A nanobody against SirA, one variant at a time

Our target is the response regulator SirA from Alteromonadaceae, or possibly one domain of it.

The target sequence is: MSHKIDARGLKCPMPLLKLKLAVKKCQSGDNISLLVSDPASSIDVRRWANKMGYIVDTVKIDQTQTQIFVQI

Our starting binder is this nanobody: EVQLQESGGGLVQAGGSLRLSCAASGSISSIFTMGWYRQAPGKQREVVAVIYDNGMTLYVDSVKGRFTISRDNAKNTVYLQMNSLKPEDTAVYYCNVRLRGSGFEQEWGKGTLVTVSS

The predicted pose of the binder on its target:
Amino acid sequence: MSHKIDARGLKCPMPLLKLKLAVKKCQSGDNISLLVSDPASSIDVRRWANKMGYIVDTVKIDQTQTQIFVQI
Amino acid sequence: EVQLQESGGGLVQAGGSLRLSCAASGSISSIFTMGWYRQAPGKQREVVAVIYDNGMTLYVDSVKGRFTISRDNAKNTVYLQMNSLKPEDTAVYYCNVRLRGSGFEQEWGKGTLVTVSS
Repeated sequence: MSHKIDARGLKCPMPLLKLKLAVKKCQSGDNISLLVSDPASSIDVRRWANKMGYIVDTVKIDQTQTQIFVQI
Repeated sequence: EVQLQESGGGLVQAGGSLRLSCAASGSISSIFTMGWYRQAPGKQREVVAVIYDNGMTLYVDSVKGRFTISRDNAKNTVYLQMNSLKPEDTAVYYCNVRLRGSGFEQEWGKGTLVTVSS
């Protein structure tokens, strides 16, 4: 199962909150892609996902967009 | 595994158009995203456009309004329509897929050169 979250334009803590809500619907092995534009949110999301033990990969698109992949 | 076959590159004058194609074969049910990256001489590879398995799209800001990513599900093919081309679009364009599963494994095409002359 794959979840796609577009959180561009939202400020901390909203992108992380949206990610946490999506995780509640996930089973082990599920994928989430999260789009963010707020640099603080990118840091918060990666820190939280790493603390939870999820696999995380990030792709910086440009100065205003970052794509974050999380596997549960 | 997934194999990628790119086509459509070439030489074009500024203001012109090109359409890139990338056909995917193999274990295509594992594909999470398809897209295009590019690499200009002396620069790092950058994302150009991505299309997700649900049709959601993403573009780098410098190409918004000029480039359009689309896919033909029957052919497992992704397209990049490039309009209003500029010399700074000159690069090798690589087809990319990102796979579901551990580590978000990627597969890359061999690349197709796009040259935009002024």

The site lies mostly on the target's strands, where polar residues such as Lys4, Ser33, Asp57, Gln67 and Gln71 mix with hydrophobic ones such as Leu35, Ile61 and Phe69. The nanobody meets it with its three CDR loops and some framework. Numbering is sequential along each chain and follows no antibody scheme.

None of these binders has been made or tested; every structure and outcome is computed. Each variant is built on the best design so far, the current lead, and compared with it. Substitutions are always in the binder.

Variant 1. With Gly101Ala, interaction with the target is predicted to be essentially unaffected. This CDR3 glycine grazes the target's Asn31 and Gln71, and alanine grazes only Gln71. The binder's Arg100 trades a hydrogen bond to Ser2 for a backbone bond to Gln71, while its Leu58 picks up Gln67. These changes appear to balance, and we keep the starting design.

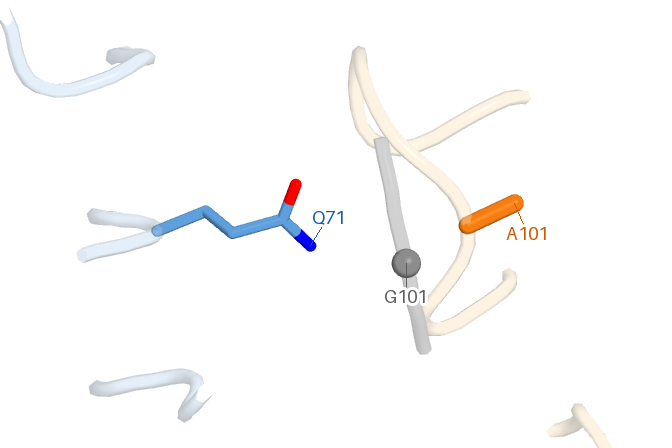
Gly101Ala beside the target's Gln71, with the old side chain gray, the new one orange and target residues blue. Here and below, any dashes link polar atoms that lie close in one sampled model; the discussion ignores those that don't recur across predictions.

Variant 2. Looking at Val50Gln with Ser102Arg, the computed verdict is favorable. In CDR2, valine hardly reaches the target's Gln67, whereas the longer, polar glutamine hydrogen-bonds to it. In CDR3, arginine keeps serine's backbone bond to Gln71 and adds packing against the target's Ile55. Either could help, so we cannot divide the credit. Both go into the current lead.

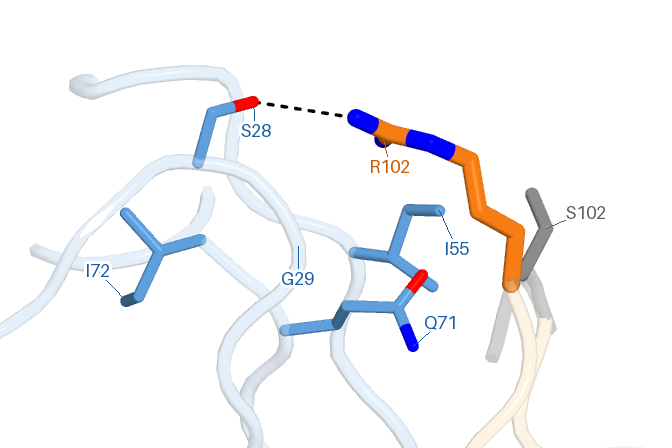
Ser102Arg with the target's Gly29, Ile55 and Gln71.

Variant 3. The complex bearing Asp53Arg is predicted to be looser than the lead's. This CDR2 aspartate forms a salt bridge with the target's Lys4, and arginine finds no steady partner. The binder's Phe32 also loses Lys4, and its Arg100 loses Ser2. Putting a positive charge beside a lysine is the likely problem, and Asp53 stays.

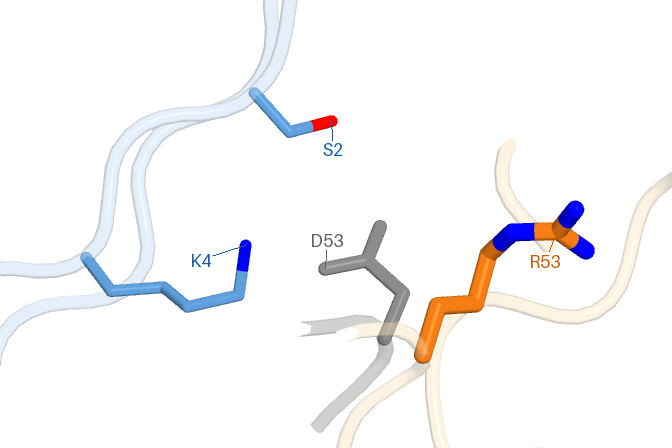
Asp53Arg with the target's Ser2 and Lys4.

Variant 4. Carrying Phe32Pro and Tyr52Phe, the binder is modelled to engage the target far less strongly. In CDR1, Phe32 spreads across the target's Ser2, Lys4, Ser33 and Phe69, while proline only brushes Ser2. In CDR2, phenylalanine retains Tyr52's packing on Lys4 and Ser33 but, lacking the hydroxyl, loses the hydrogen bonds to Ser33 and Gln67. Either loss could be costly, and we keep neither substitution.

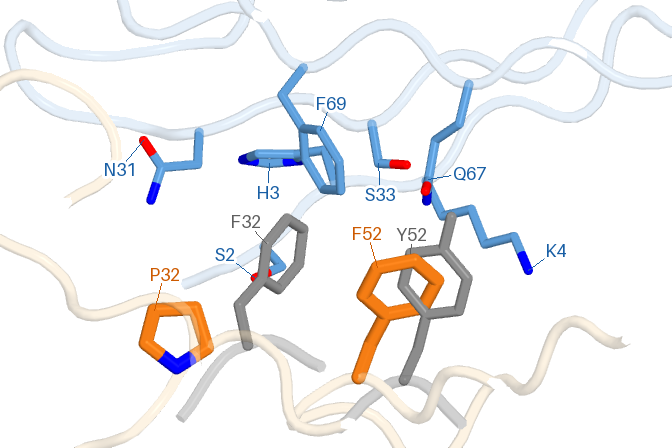
Phe32Pro and Tyr52Phe with the target's Ser2, Lys4, Ser33, Gln67 and Phe69.

Variant 5. With Thr33Lys and Tyr59His, predicted affinity falls sharply. Lysine in CDR1 packs against the target's Phe69, which threonine hardly touches, and histidine in CDR2 preserves tyrosine's backbone bond to Gln65. The binder's Phe32 loses the target's Ser33, but CDR3 gains contacts. This does not readily explain so large a drop, and the lead stands.

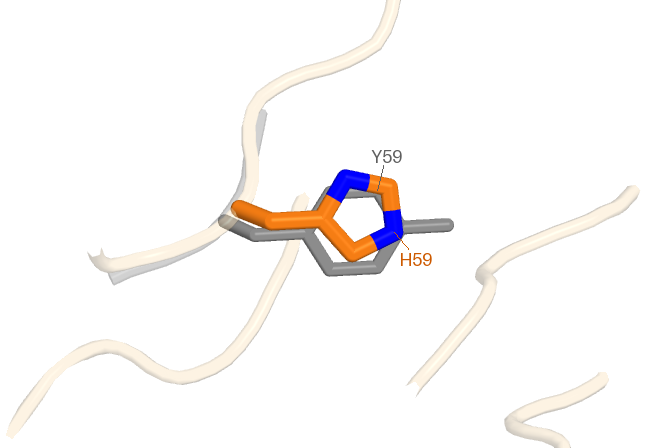
Tyr59His, with no target residue close enough to be drawn.

Variant 6. We mark Tyr52Arg as a much worse binder in the prediction. Tyrosine lays its ring against the target's Lys4 and Ser33 and hydrogen-bonds to Ser33 and Gln67. With arginine, no reliable binding arrangement emerges, so we have no new contacts to read. A flexible cation probably substitutes poorly for that ring, and we keep Tyr52.

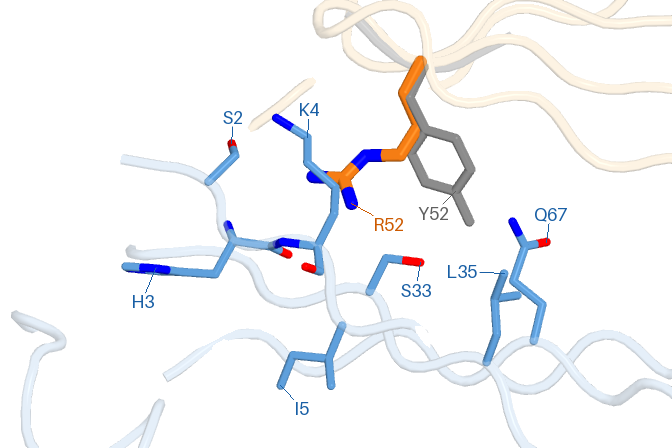
Tyr52Arg laid onto the earlier design's pose, with the target's Lys4, Ser33, Leu35 and Gln67.

Variant 7. With Leu58Met, the interaction is predicted to be strongly disfavored. Both side chains at this CDR2 position pack against the target's Leu35 and Ile61, so the contacts do not explain the result. Perhaps branched leucine fits this hydrophobic patch more snugly. Leucine stays.

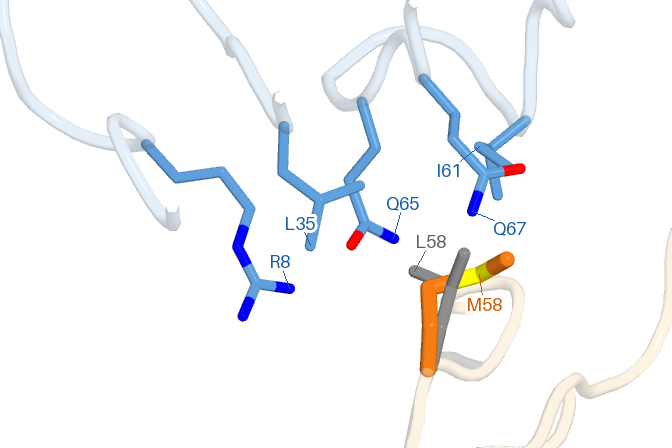
Leu58Met with the target's Leu35, Ile61, Gln65 and Gln67.

Variant 8. For Arg102Lys, the computed verdict is neutral. Lysine still packs on the target's Ile55, although this position's backbone bond to Gln71 is lost. The two long, positive side chains seem roughly interchangeable here, and the lead keeps arginine.

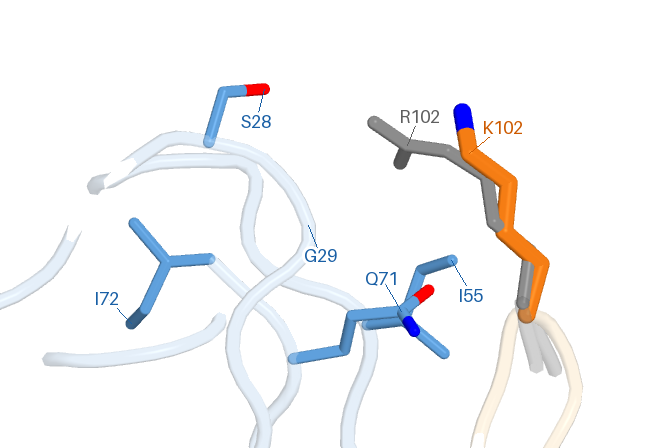
Arg102Lys with the target's Gly29, Ile55 and Gln71.

Variant 9. The complex bearing Phe104Met is predicted to be tighter than the lead's. This CDR3 phenylalanine rests on the target's Asn31, Phe69, Val70 and Gln71. Methionine gives up Asn31, keeps the rest and reaches Ile55 and Val56. The binder's Gly101 and Gly103 gain backbone bonds to Asn31 and Gln71 respectively, though its Arg100 loses Ser2. A flexible hydrophobic chain may let the loop settle better, and Met104 joins the lead.

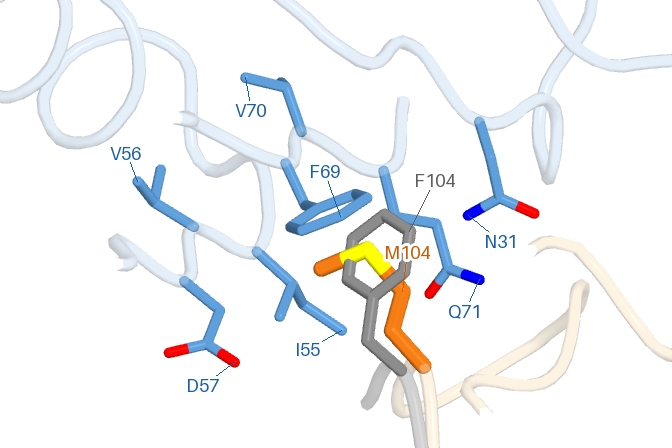
Phe104Met with the target's Asn31, Ile55, Val56, Phe69, Val70 and Gln71.

Variant 10. Carrying Tyr52Met and Arg98Glu, the binder is expected to engage the target far less strongly, and its placement is uncertain. Methionine lacks Tyr52's ring and hydroxyl. In CDR3, Arg98 packs on the target's Phe69 and forms a salt bridge with Asp57, which glutamate would presumably repel. We cannot separate the two effects, and both substitutions are dropped.

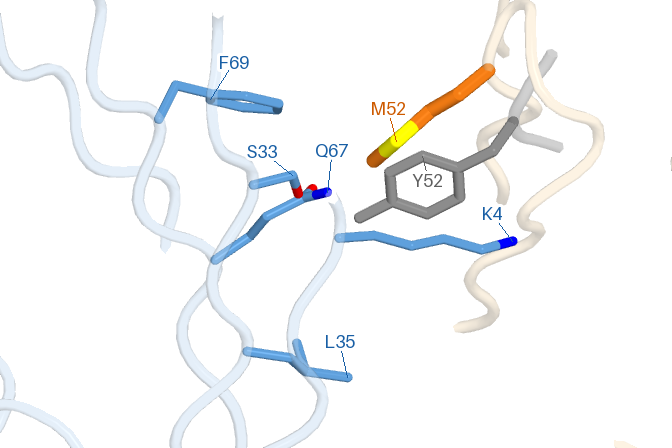
Tyr52Met with the target's Lys4, Ser33, Gln67 and Phe69.

Variant 11. With Tyr52Lys, predicted affinity drops steeply. Tyrosine's packing and hydrogen bonds around the target's Lys4, Ser33 and Gln67 give way to no dependable pose. Like arginine, lysine probably cannot reproduce a hydroxyl held on a rigid ring, and it would bring positive charge near Lys4. The lead is unchanged.

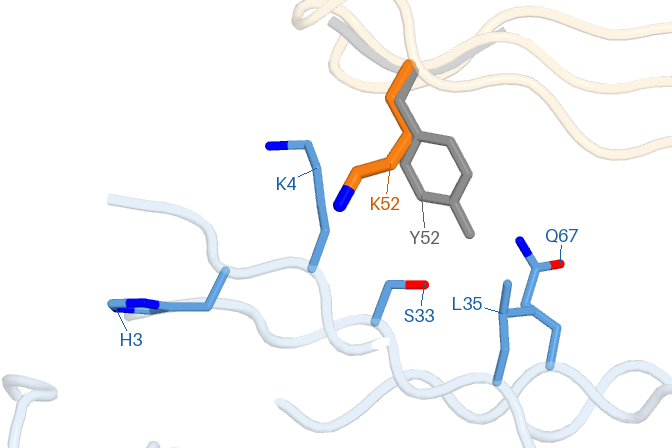
Tyr52Lys laid onto the earlier design's pose, with the target's Lys4, Ser33 and Gln67.

Variant 12. We mark Arg98Ile as a much weaker binder in the prediction. The model cannot place it with confidence. Isoleucine might in principle pack on the target's Phe69, but it cannot replace the salt bridge to Asp57. With position 98 changed alone, we can infer that arginine's charge and reach matter, and we keep it.

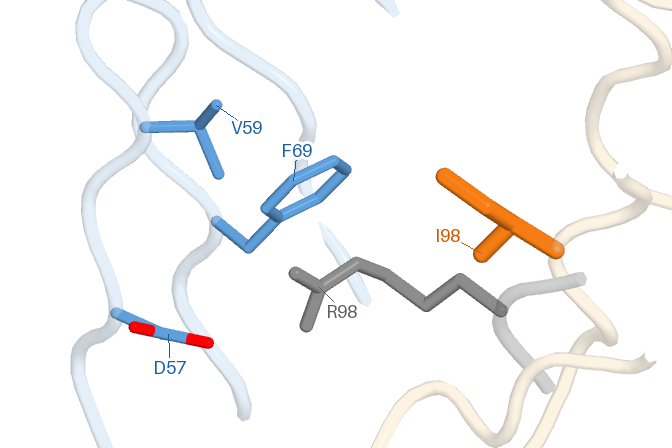
Arg98Ile with the target's Asp57, Val59 and Phe69.

Variant 13. With Tyr52Lys and Tyr59Trp, the interaction is predicted to be heavily disfavored. No trustworthy pose replaces the one in which Tyr52 bonds to the target's Ser33 and Gln67, and Tyr59's backbone to Gln65. Lysine alone already does this, so we learn only that tryptophan offers no rescue. Neither is kept.

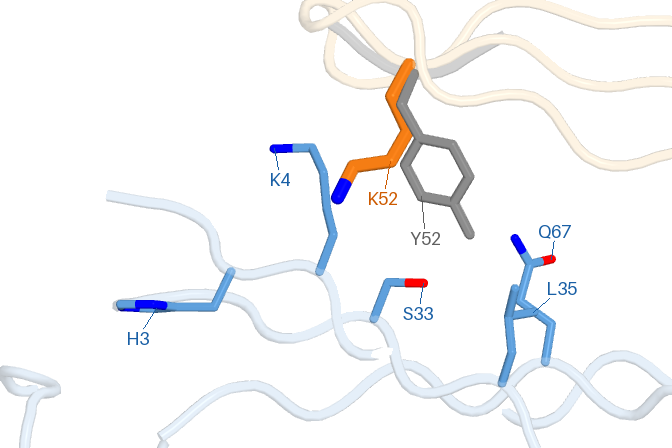
Tyr52Lys laid onto the earlier design's pose, with the target's Lys4, Ser33, Leu35 and Gln67.

Variant 14. Looking at Asn54Met, the computed verdict is very unfavorable. This CDR2 asparagine lies against the target's Lys4, whereas methionine packs on Phe69 in a shifted pose. The binder's Val47, Tyr52 and Leu58 gain contacts, but its Phe32 leaves Ser2, Lys4 and Ser33. A larger hydrophobic side chain may pull the binder out of register, and Asn54 stays.

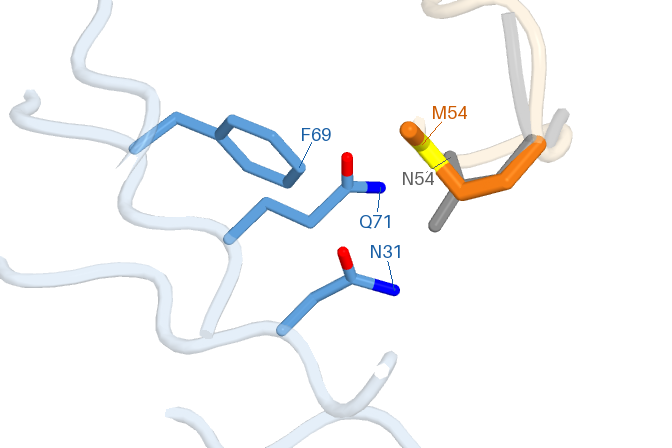
Asn54Met, with the old binder laid onto the new pose, beside the target's Asn31, Phe69 and Gln71.

Variant 15. The complex bearing Phe32Leu and Asn54Phe is predicted to be far looser. The binder adopts a different pose, in which leucine retains only the target's Phe69 from Phe32's broad footprint. The new Phe54 sits on Asn31 and Phe69 instead of Lys4. That echoes methionine at 54, though either substitution could be responsible. We keep the lead.

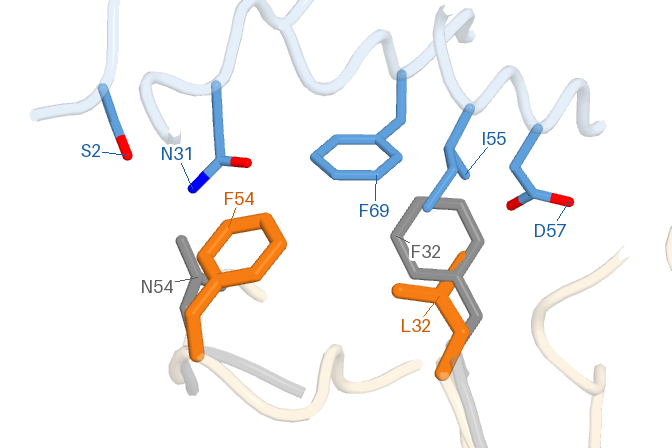
Phe32Leu and Asn54Phe, with the old binder laid onto the new pose, beside the target's Ser2, Asn31 and Phe69.

Variant 16. Carrying Tyr52Phe alone, the binder is modelled to engage the target far less strongly. The ring still packs on the target's Lys4 and Ser33, but the hydrogen bonds to Ser33 and Gln67 vanish, and the binder's Thr33 loses Phe69. Since only the hydroxyl is removed, this is our clearest evidence that those bonds matter. Tyrosine stays.

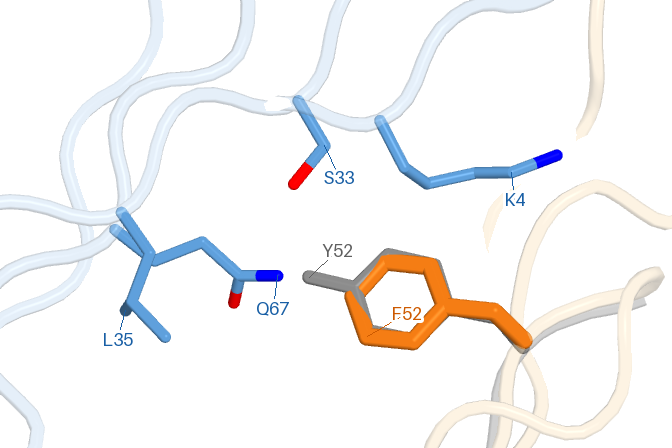
Tyr52Phe with the target's Lys4, Ser33, Leu35 and Gln67.

Variant 17. With Gly101Ala on the current lead, predicted affinity increases. Glycine's backbone bonds to the target's Asn31 and Gln71, and alanine keeps the Gln71 bond. The binder's Arg100 takes over Asn31 with a backbone bond and packing, while its Phe32 gains Ile32. This substitution was neutral in variant 1, so its benefit probably depends on the changes made since, perhaps by steadying the altered CDR3. We carry it forward.

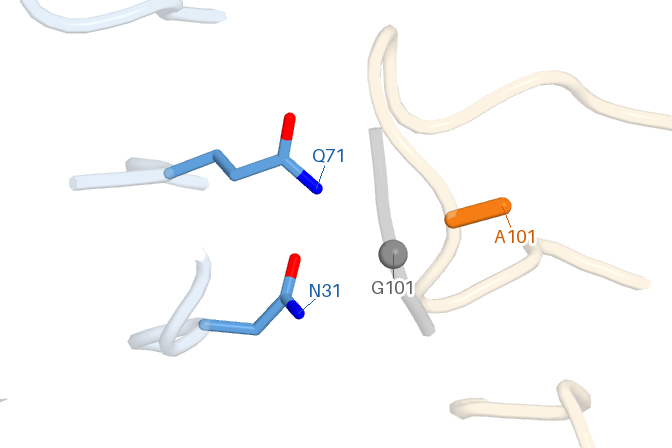
Gly101Ala with the target's Asn31 and Gln71.

Variant 18. We mark Gln50Val, a return to the starting residue, as a much worse binder in the prediction. The hydrogen bond to the target's Gln67 disappears, valine only skims Val59, and the pose shifts. The binder's Phe32 leaves Ser2, Lys4 and Asn31 for Ile55, and its Tyr52 bonds to Asp57. Glutamine appears to help hold this lead in register, so we keep it.

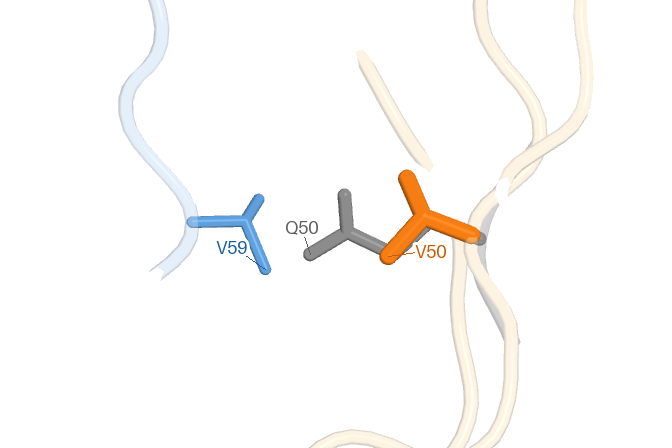
Gln50Val, with the old binder laid onto the new pose, beside the target's Val59.

The best design overall is variant 17, carrying Val50Gln, Gly101Ala, Ser102Arg and Phe104Met. It is predicted to bind far better than the starting nanobody, with a confidently modelled interface.

Its sequence is: EVQLQESGGGLVQAGGSLRLSCAASGSISSIFTMGWYRQAPGKQREVVAQIYDNGMTLYVDSVKGRFTISRDNAKNTVYLQMNSLKPEDTAVYYCNVRLRARGMEQEWGKGTLVTVSS

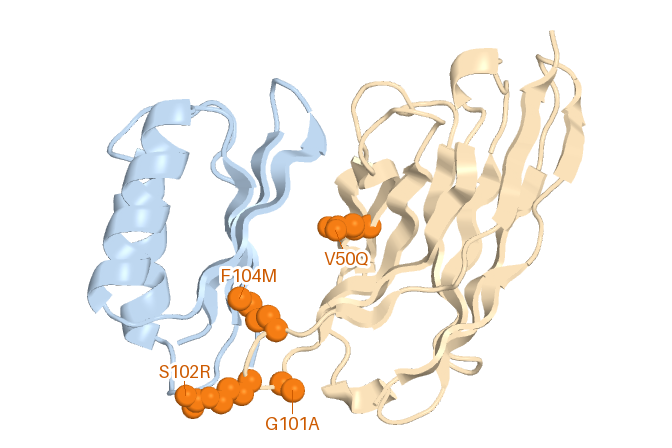
The whole final complex, with the target pale blue, the binder pale orange and side chains that differ from the start as orange spheres.

So what does this target want? The predictions favor a precise polar fit in CDR2: tyrosine at binder position 52, bonding to the target's Ser33 and Gln67, glutamine at 50, also bonding to Gln67, and aspartate at 53, pairing with Lys4. Beside them, they favor small, polar asparagine at 54 and leucine at 58, against the target's Leu35 and Ile61. The binder's Phe32 covers a broad patch, although it is never changed alone.

In CDR3, the predictions favor arginine at 98, opposite the target's Asp57, and flexible methionine at 104, across Ile55, Val56, Phe69 and Val70. Arginine and lysine serve about equally at 102, and alanine helps at 101 once the other changes are present.

They argue against removing Tyr52's hydroxyl, putting positive charge at 52 or 53, giving up arginine at 98, returning to valine at 50, or placing a large hydrophobic residue at 54. Even methionine for leucine at 58, with the same target partners, carries a large predicted cost.